Q: The target is the small subunit of 2,4-D oxygenase from Alphaproteobacteria.

Target sequence: MGAATGISEAPADPVARALASDLLFQEADALDSQDWTGWLALYREDARFWMPAWLDEYRNTSNPDTEVSLIYHEMRWELEERVHRLGSRKSVTTLPLPRTLHMIGGSRVTAHSENRLDVRSHATVHVYDPRTFDHHVAAVRYSHSFVREDAGPWLIASKTIILINDRMPSVVDFYTV

Starting minibinder: MRHRYTVPGTIELAFKIETEEDARKKFEQFVRVLRRLGGFTPEEIAEEGEKLLRLLRKKLEEQ

Co-folded model of the target and the binder:
Amino acid sequence: MGAATGISEAPADPVARALASDLLFQEADALDSQDWTGWLALYREDARFWMPAWLDEYRNTSNPDTEVSLIYHEMRWELEERVHRLGSRKSVTTLPLPRTLHMIGGSRVTAHSENRLDVRSHATVHVYDPRTFDHHVAAVRYSHSFVREDAGPWLIASKTIILINDRMPSVVDFYTV
Amino acid sequence: MRHRYTVPGTIELAFKIETEEDARKKFEQFVRVLRRLGGFTPEEIAEEGEKLLRLLRKKLEEQ
């Protein structure tokens, strides 16, 4: 197959595409069910989790070493800390967390092998606050790398979240994007 | 080593600090990010900014 001269020919591997769709659903469902233990279990211990920031109308930050990120974690324990903080905040307010629905609008496998799967996807995350009746939508583009060891489960090795909204009506956290 | 700063109950901003000028640039970026994102009053941004500046100053003194 030569170099693309227009619309690129996508890999025709329906098994990889079905797997990608299922893995994306598992994460979305865990978050939307507020199953934090199940959500954390989808991640490798050394998983990278990154959400760049908007500094101006045109540019996300692109280098987490030299620029600010909204979220940047290099290990799963940092996500575990976020889950712990979320639980502490909930008990102080005495009211339930906002409810979410992650709607995965489409996905594309960008690379794959027997033990690695790279996926780009687009989503709208609907966030409803039962305290105030407010609703908003976060528009996101995801990049995921999933890996597995031998016959083990597929786990997230990295997740990047490009938040399209540069303004949000409420505080952003791992489950609302 | 990457430095972490958590806005209470919300976003955790992460960045690397190597020089005083770098710390100033990161502080300016922090304020711009919070103002753009929304959900914070000017008073809240100022308070969090003061806390961040104290942290950055302390980190540089430890170098």

A: All structures and outcomes here are computed predictions, and none is a laboratory measurement.

Q: What happens in the first trial, with I11->W in the binder's second strand?

A: The modelled interaction gets weaker. I11 rests against target L70 and V172, but the tryptophan variant has no reliable placement on the target. The large indole ring may not fit there. The starting design remains the parent, the best so far, on which each new trial builds.

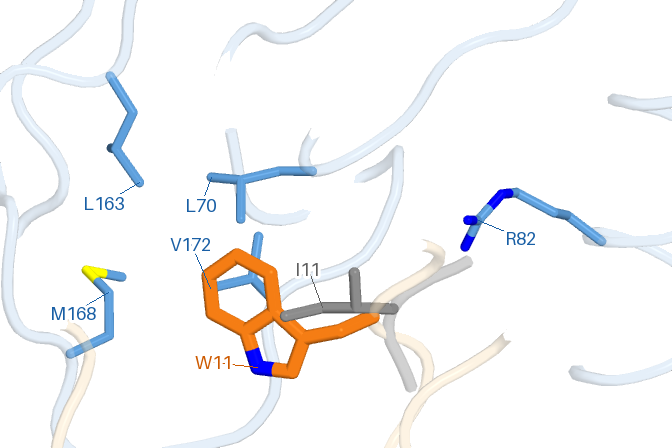
I11->W near target L70 and V172, with the old side chain gray, the new one orange and target residues blue. Only one of the repeated predictions is pictured each time, with dashes for its possible hydrogen bonds; the text follows the consensus of the predictions, so the two can differ.

Q: How about loop mutation K16->R together with V33->Y in the first helix?

A: The predicted interaction becomes much weaker. In the parent, K16 touches target D65 and V33 meets target A53; the variant's position is uncertain. Arginine keeps lysine's charge, whereas tyrosine adds considerable bulk, so crowding is plausible, but neither mutation is tested alone.

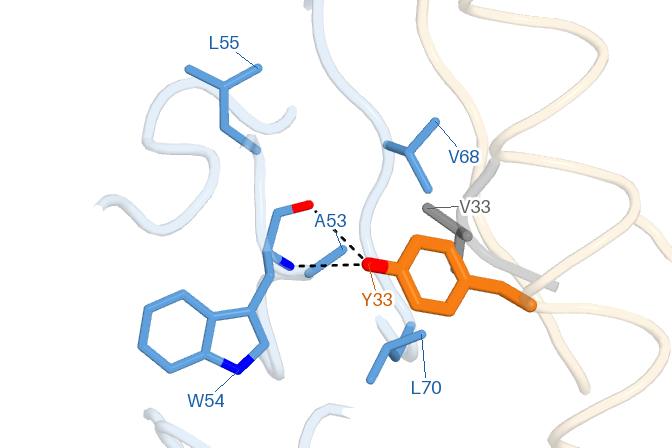
V33->Y with target A53, W54 and L55.

Q: What does R36->Y do, further along that helix?

A: It weakens the modelled interaction. Binder R36 lies against target W54, D56 and D166, forming a salt bridge with D166. Tyrosine cannot supply that positive charge, a likely reason for the loss, though no trustworthy arrangement of the complex emerges.

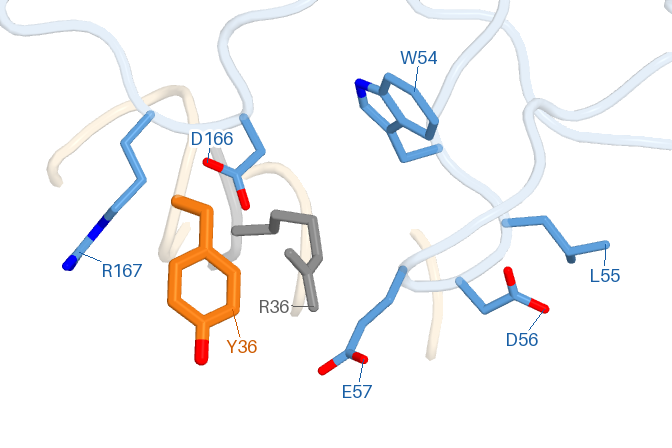
R36->Y with target W54, D56 and D166.

Q: And R36->I?

A: The predicted interaction is weaker here too, and the binder's placement is unclear. Isoleucine is short, branched and nonpolar. Together with the tyrosine result, this suggests that hydrophobic bulk cannot replace arginine's reach and charge beside the target's aspartates.

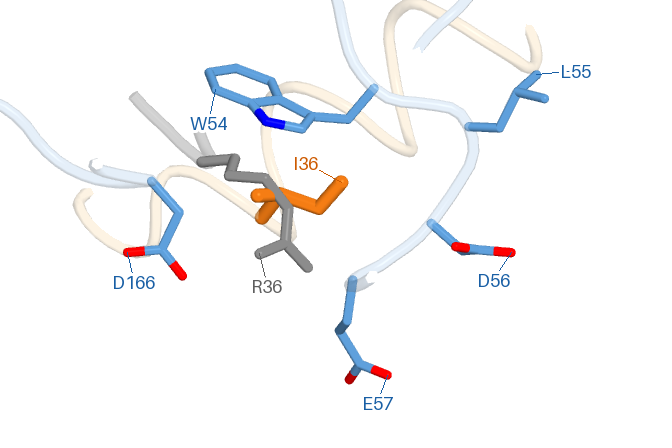
R36->I beside target W54, D56 and D166.

Q: Suppose the second strand takes E12->D while the helix takes R36->D?

A: The pair gives a weaker modelled interaction, with no dependable pose. Binder E12 normally touches target H73 and forms salt bridges with target R82 and R85. Aspartate keeps the charge but may fall short of them, while at position 36 it would face other acids. Either could be responsible.

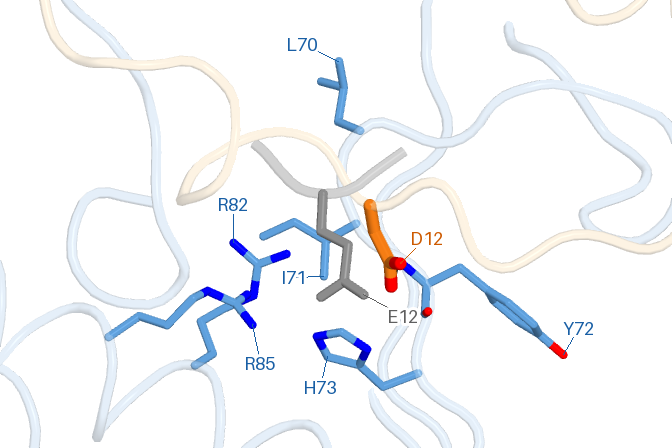
E12->D with target H73, R82 and R85.

Q: What about F40->W, in the loop after the first helix?

A: The predicted interaction is essentially unchanged. Neither ring makes lasting contact with the target, which may be why the larger one is tolerated. Elsewhere, binder K26 loses its contact with target E67. The mutation is not kept.

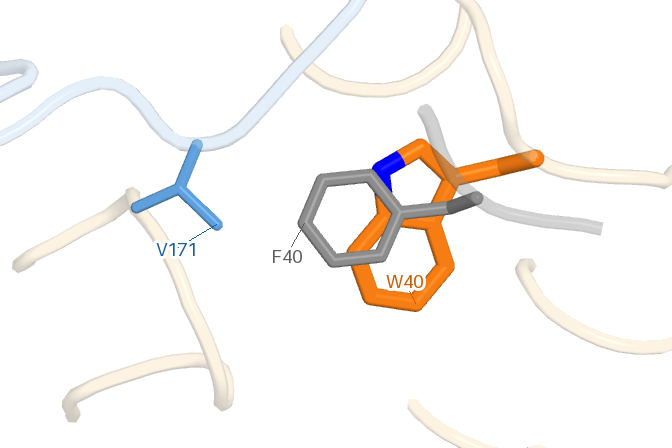
F40->W shown with target V171.

Q: And F40->Y at the same spot?

A: Again the modelled interaction holds steady. Tyrosine adds a hydroxyl but, like phenylalanine, finds no consistent partner on the target. Binder R2 stops packing against target D65, at no evident cost. The parent keeps F40.

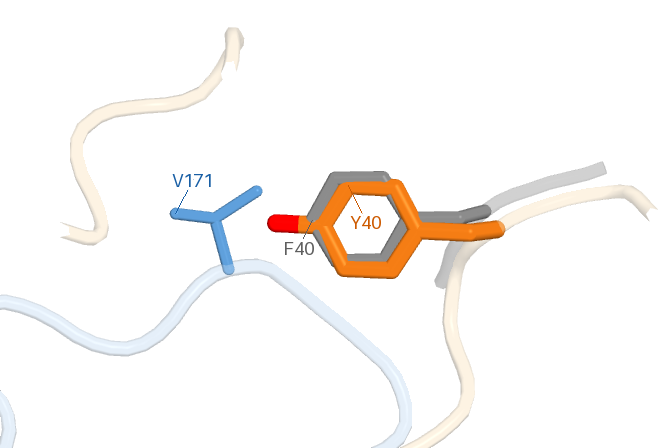
F40->Y shown with target V171.

Q: How does E12->R fare alongside Q29->E in the first helix?

A: Predicted binding weakens, and the complex has no reliable geometry. Arginine at binder position 12 would face target R82 and R85, turning attraction into repulsion. Binder Q29 lies against target L55 and V68 and hydrogen-bonds to the V68 backbone; glutamate would put a charge there and lose the amide donor. Both are plausible causes.

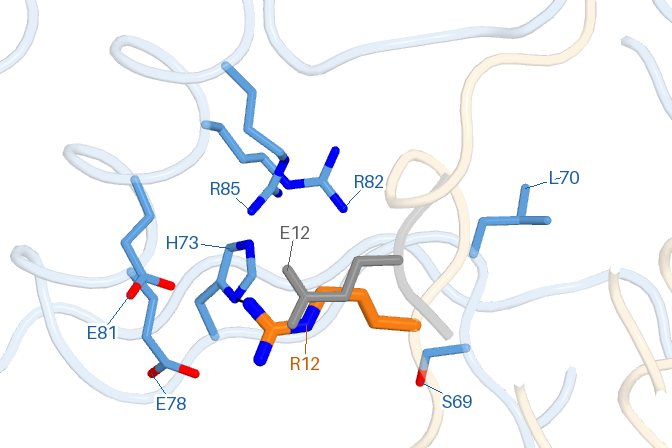
E12->R with target H73, R82 and R85.

Q: What comes of Q29->F alone?

A: There is no real change in the modelled interaction. The ring gives up the hydrogen bond but keeps touching target L55 and V68, and also reaches A53, W54 and T61. Binder R36 gains a backbone hydrogen bond with target M168, although it now approaches the like-charged target R167. Binder R2, K26 and R32 lose some packing. Gains and losses seem to cancel, and Q29 stays.

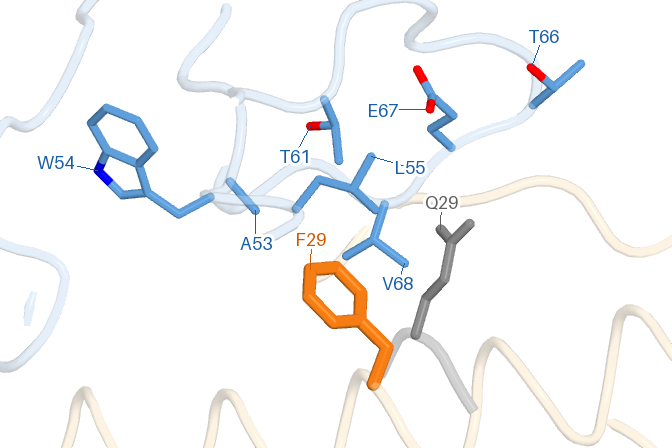
Q29->F among target A53, W54, L55, T61 and V68.

Q: What about A14->K in the second strand, combined with R36->P?

A: The modelled interaction gets far weaker, with no credible placement. Binder A14 sits against target Y72, where lysine would need more room. Proline removes R36's salt bridge and, lacking a backbone NH, tends to disrupt helices. That makes it a suspect, but the effects cannot be separated.

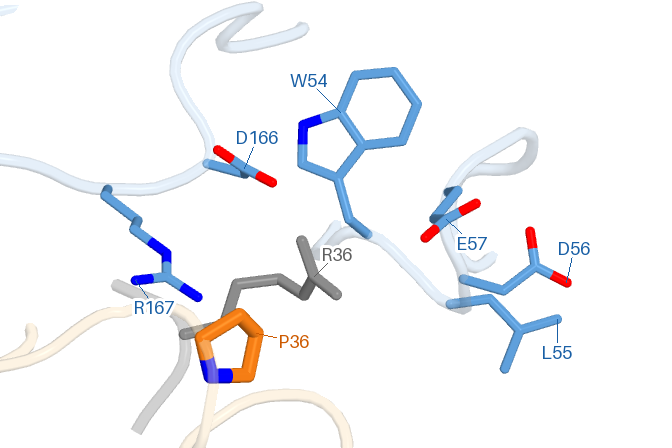
R36->P with target W54, D56 and D166.

Q: And A14->R with R32->Y in the first helix?

A: The predicted interaction stays about level. Binder R14 still touches target Y72, hydrogen-bonds to its backbone, and forms salt bridges with target E74 and E78, so a long side chain can fit here. Binder Y32 loses arginine's hydrogen bond to the target L55 backbone but lies across W54, L55 and D56. Among other shifts, binder R2 lets go of target P64 and Y72, and binder K16 of target D65, perhaps offsetting the gains. Neither mutation is kept.

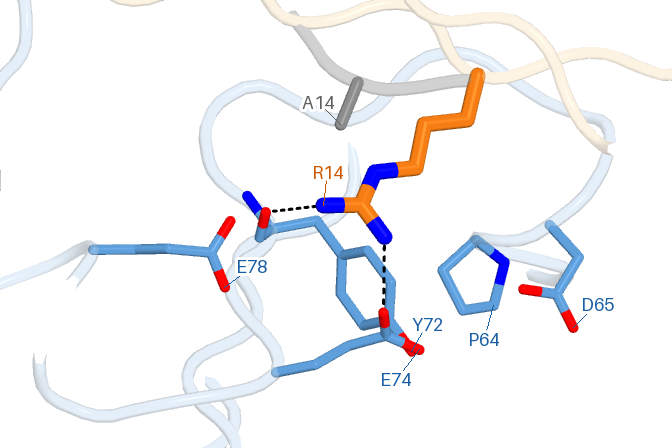
A14->R with target Y72, E74 and E78.

Q: What happens with E12->L plus R36->H?

A: A much weaker modelled interaction results, and where the binder sits is uncertain. Leucine cannot pair with target R82 or R85, and histidine, shorter than arginine and mostly neutral, is a poor partner for target D166. Losing salt bridges at both sites could explain the large drop.

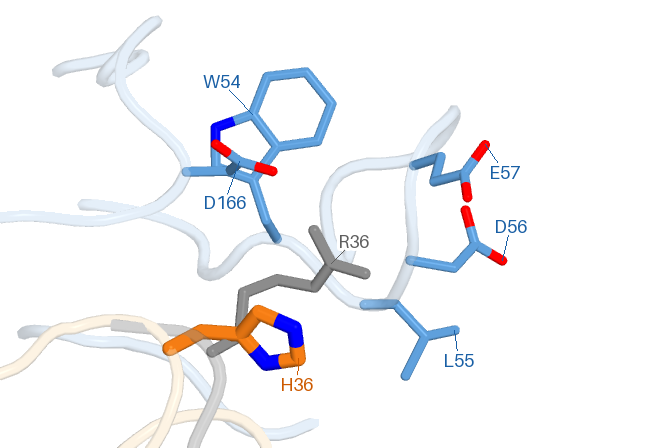
R36->H with target W54, D56 and D166.

Q: How about L37->I, also in the first helix?

A: It leaves predicted binding much the same. Isoleucine preserves the packing and backbone hydrogen bond with target M168 and adds contact with target L70, while binder K16 loses touch with target D65. Either aliphatic shape appears acceptable, and the parent keeps leucine.

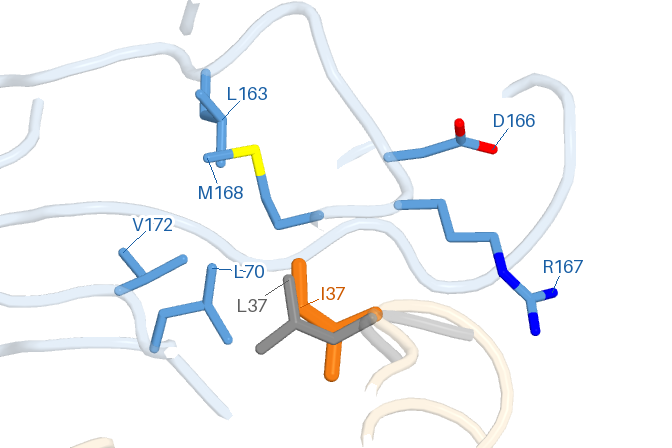
L37->I with target L70 and M168.

Q: What does G39->Q do in the following loop?

A: The modelled interaction gets stronger. Glycine only grazes target M168, whereas glutamine hydrogen-bonds to the backbone of target M168 and S170 and lies against P169 and S170. Its amide probably suits the exposed backbone of this target loop. Binder R4 also gains a salt bridge with target E81, while binder R2 loses packing on target D65. This variant becomes the parent.

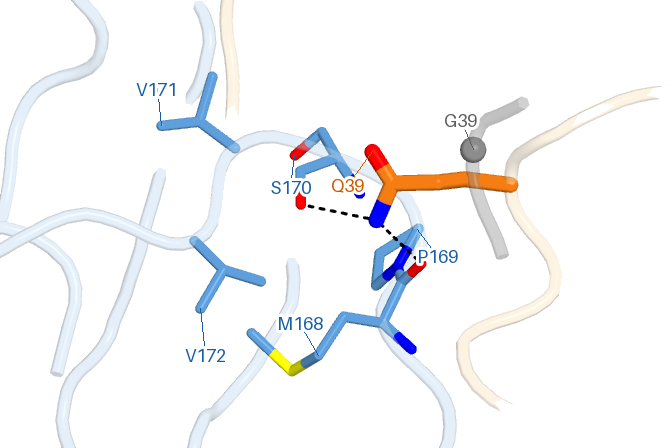
G39->Q beside target M168, P169 and S170.

Q: On that parent, what about I11->V?

A: The predicted interaction hardly moves. Here binder I11 touches target V172, and valine touches target L70 instead. One nonpolar contact replaces another, suggesting that this site accepts a compact branched residue more readily than tryptophan. I11 stays.

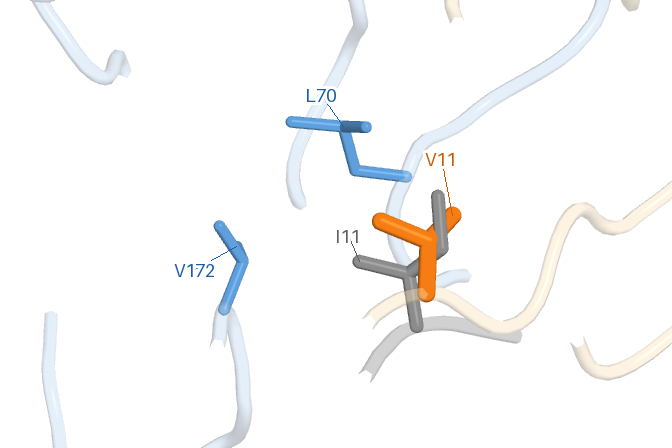
I11->V with target L70 and V172.

Q: And L13->V, on the same strand?

A: Modelled binding is about equal. The side chain's contact shifts from target L70 to V68. Binder E12 gains a backbone hydrogen bond with target L70, but loses its salt bridge with R85 and nears the like-charged E78. Binder I11 and Q39 also shed some packing. This looks like an even trade, and L13 stays.

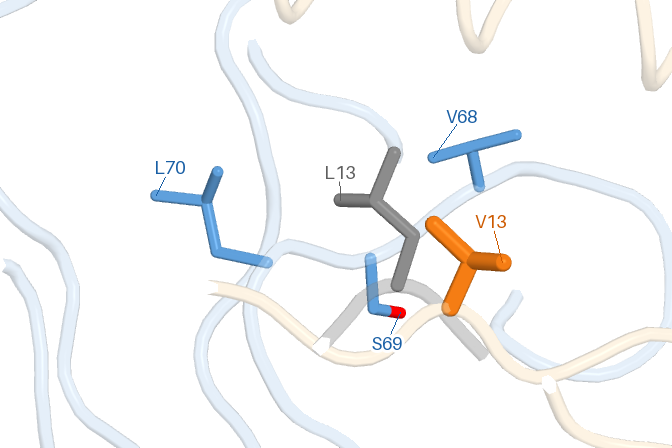
L13->V with target V68 and L70.

Q: What follows from G9->D, in the loop between the strands, with K26->I in the first helix?

A: Together they strengthen the modelled interaction. Binder G9 only brushes target V171, while aspartate forms a salt bridge with target R89. Binder I26 gives up lysine's contact and hydrogen bond with target T66, keeps touching E67, and meets V68, a suitably nonpolar partner. Binder T10 also gains a backbone hydrogen bond with target V172, and binder Q39 packs against target M168. Neither mutation can be credited alone, and both enter the parent.

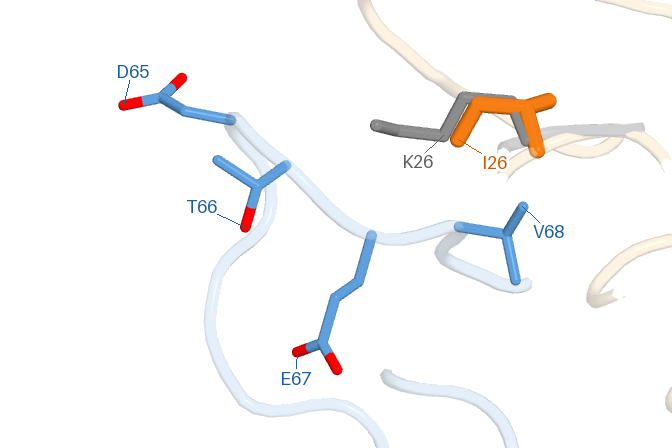
K26->I with target T66, E67 and V68.

Q: What about T6->R in the first strand?

A: The predicted interaction grows stronger. Threonine has no persistent target contact, while arginine lies against target R85. Arginines can stack, but their like charges also repel, so the contacts do not clearly explain the gain. The mutation is kept.

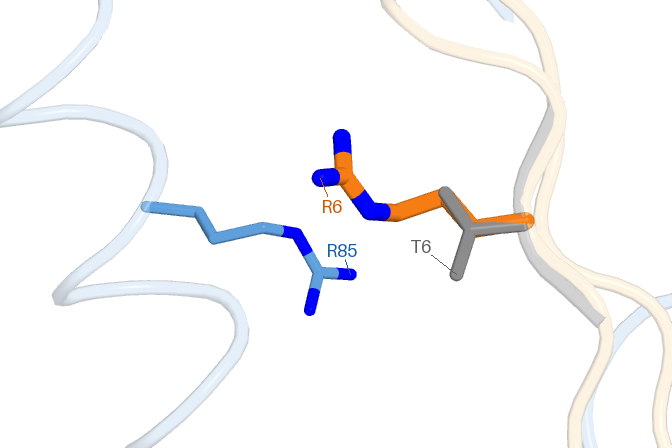
T6->R beside target R85.

Q: Which design comes out best overall?

A: The one carrying T6->R, G9->D, K26->I and G39->Q. Its modelled interaction is far stronger than that of the starting design, and its interface is predicted with confidence.

Final sequence: MRHRYRVPDTIELAFKIETEEDARKIFEQFVRVLRRLGQFTPEEIAEEGEKLLRLLRKKLEEQ

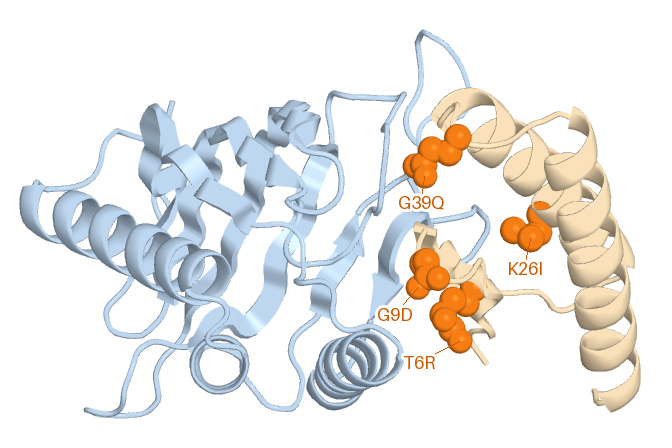
The final complex, with the target pale blue, the binder pale orange and side chains that differ from the start as orange spheres.

Q: What does this target want from a binder?

A: The predictions favor a nonpolar center bordered by matched charges. Aliphatic residues at binder positions 11, 13, 33 and 37 meet target V172, V68, L70, A53 and M168, and I26 joins them at V68. Conservative swaps at 11, 13 and 37 are tolerated.

Around that center, the predictions favor arginine at binder position 36, facing target D166, and glutamine at 39, bonding to the backbone of target M168 and S170. In the best model, acidic binder residues D9 and E12 pair with target R89, R82 and R85, although neither is tested alone. Binder R2, R4 and R32 pair with target acids, and R6 is favored for less clear reasons. Position 29 accepts glutamine or phenylalanine, while swapping aromatics at 40 offers nothing.

The predictions argue against tryptophan at 11 and against replacing R36, since every variant that does so has a weaker modelled interaction. Changing E12 or putting tyrosine at 33 also looks risky, though that evidence comes only from paired mutations.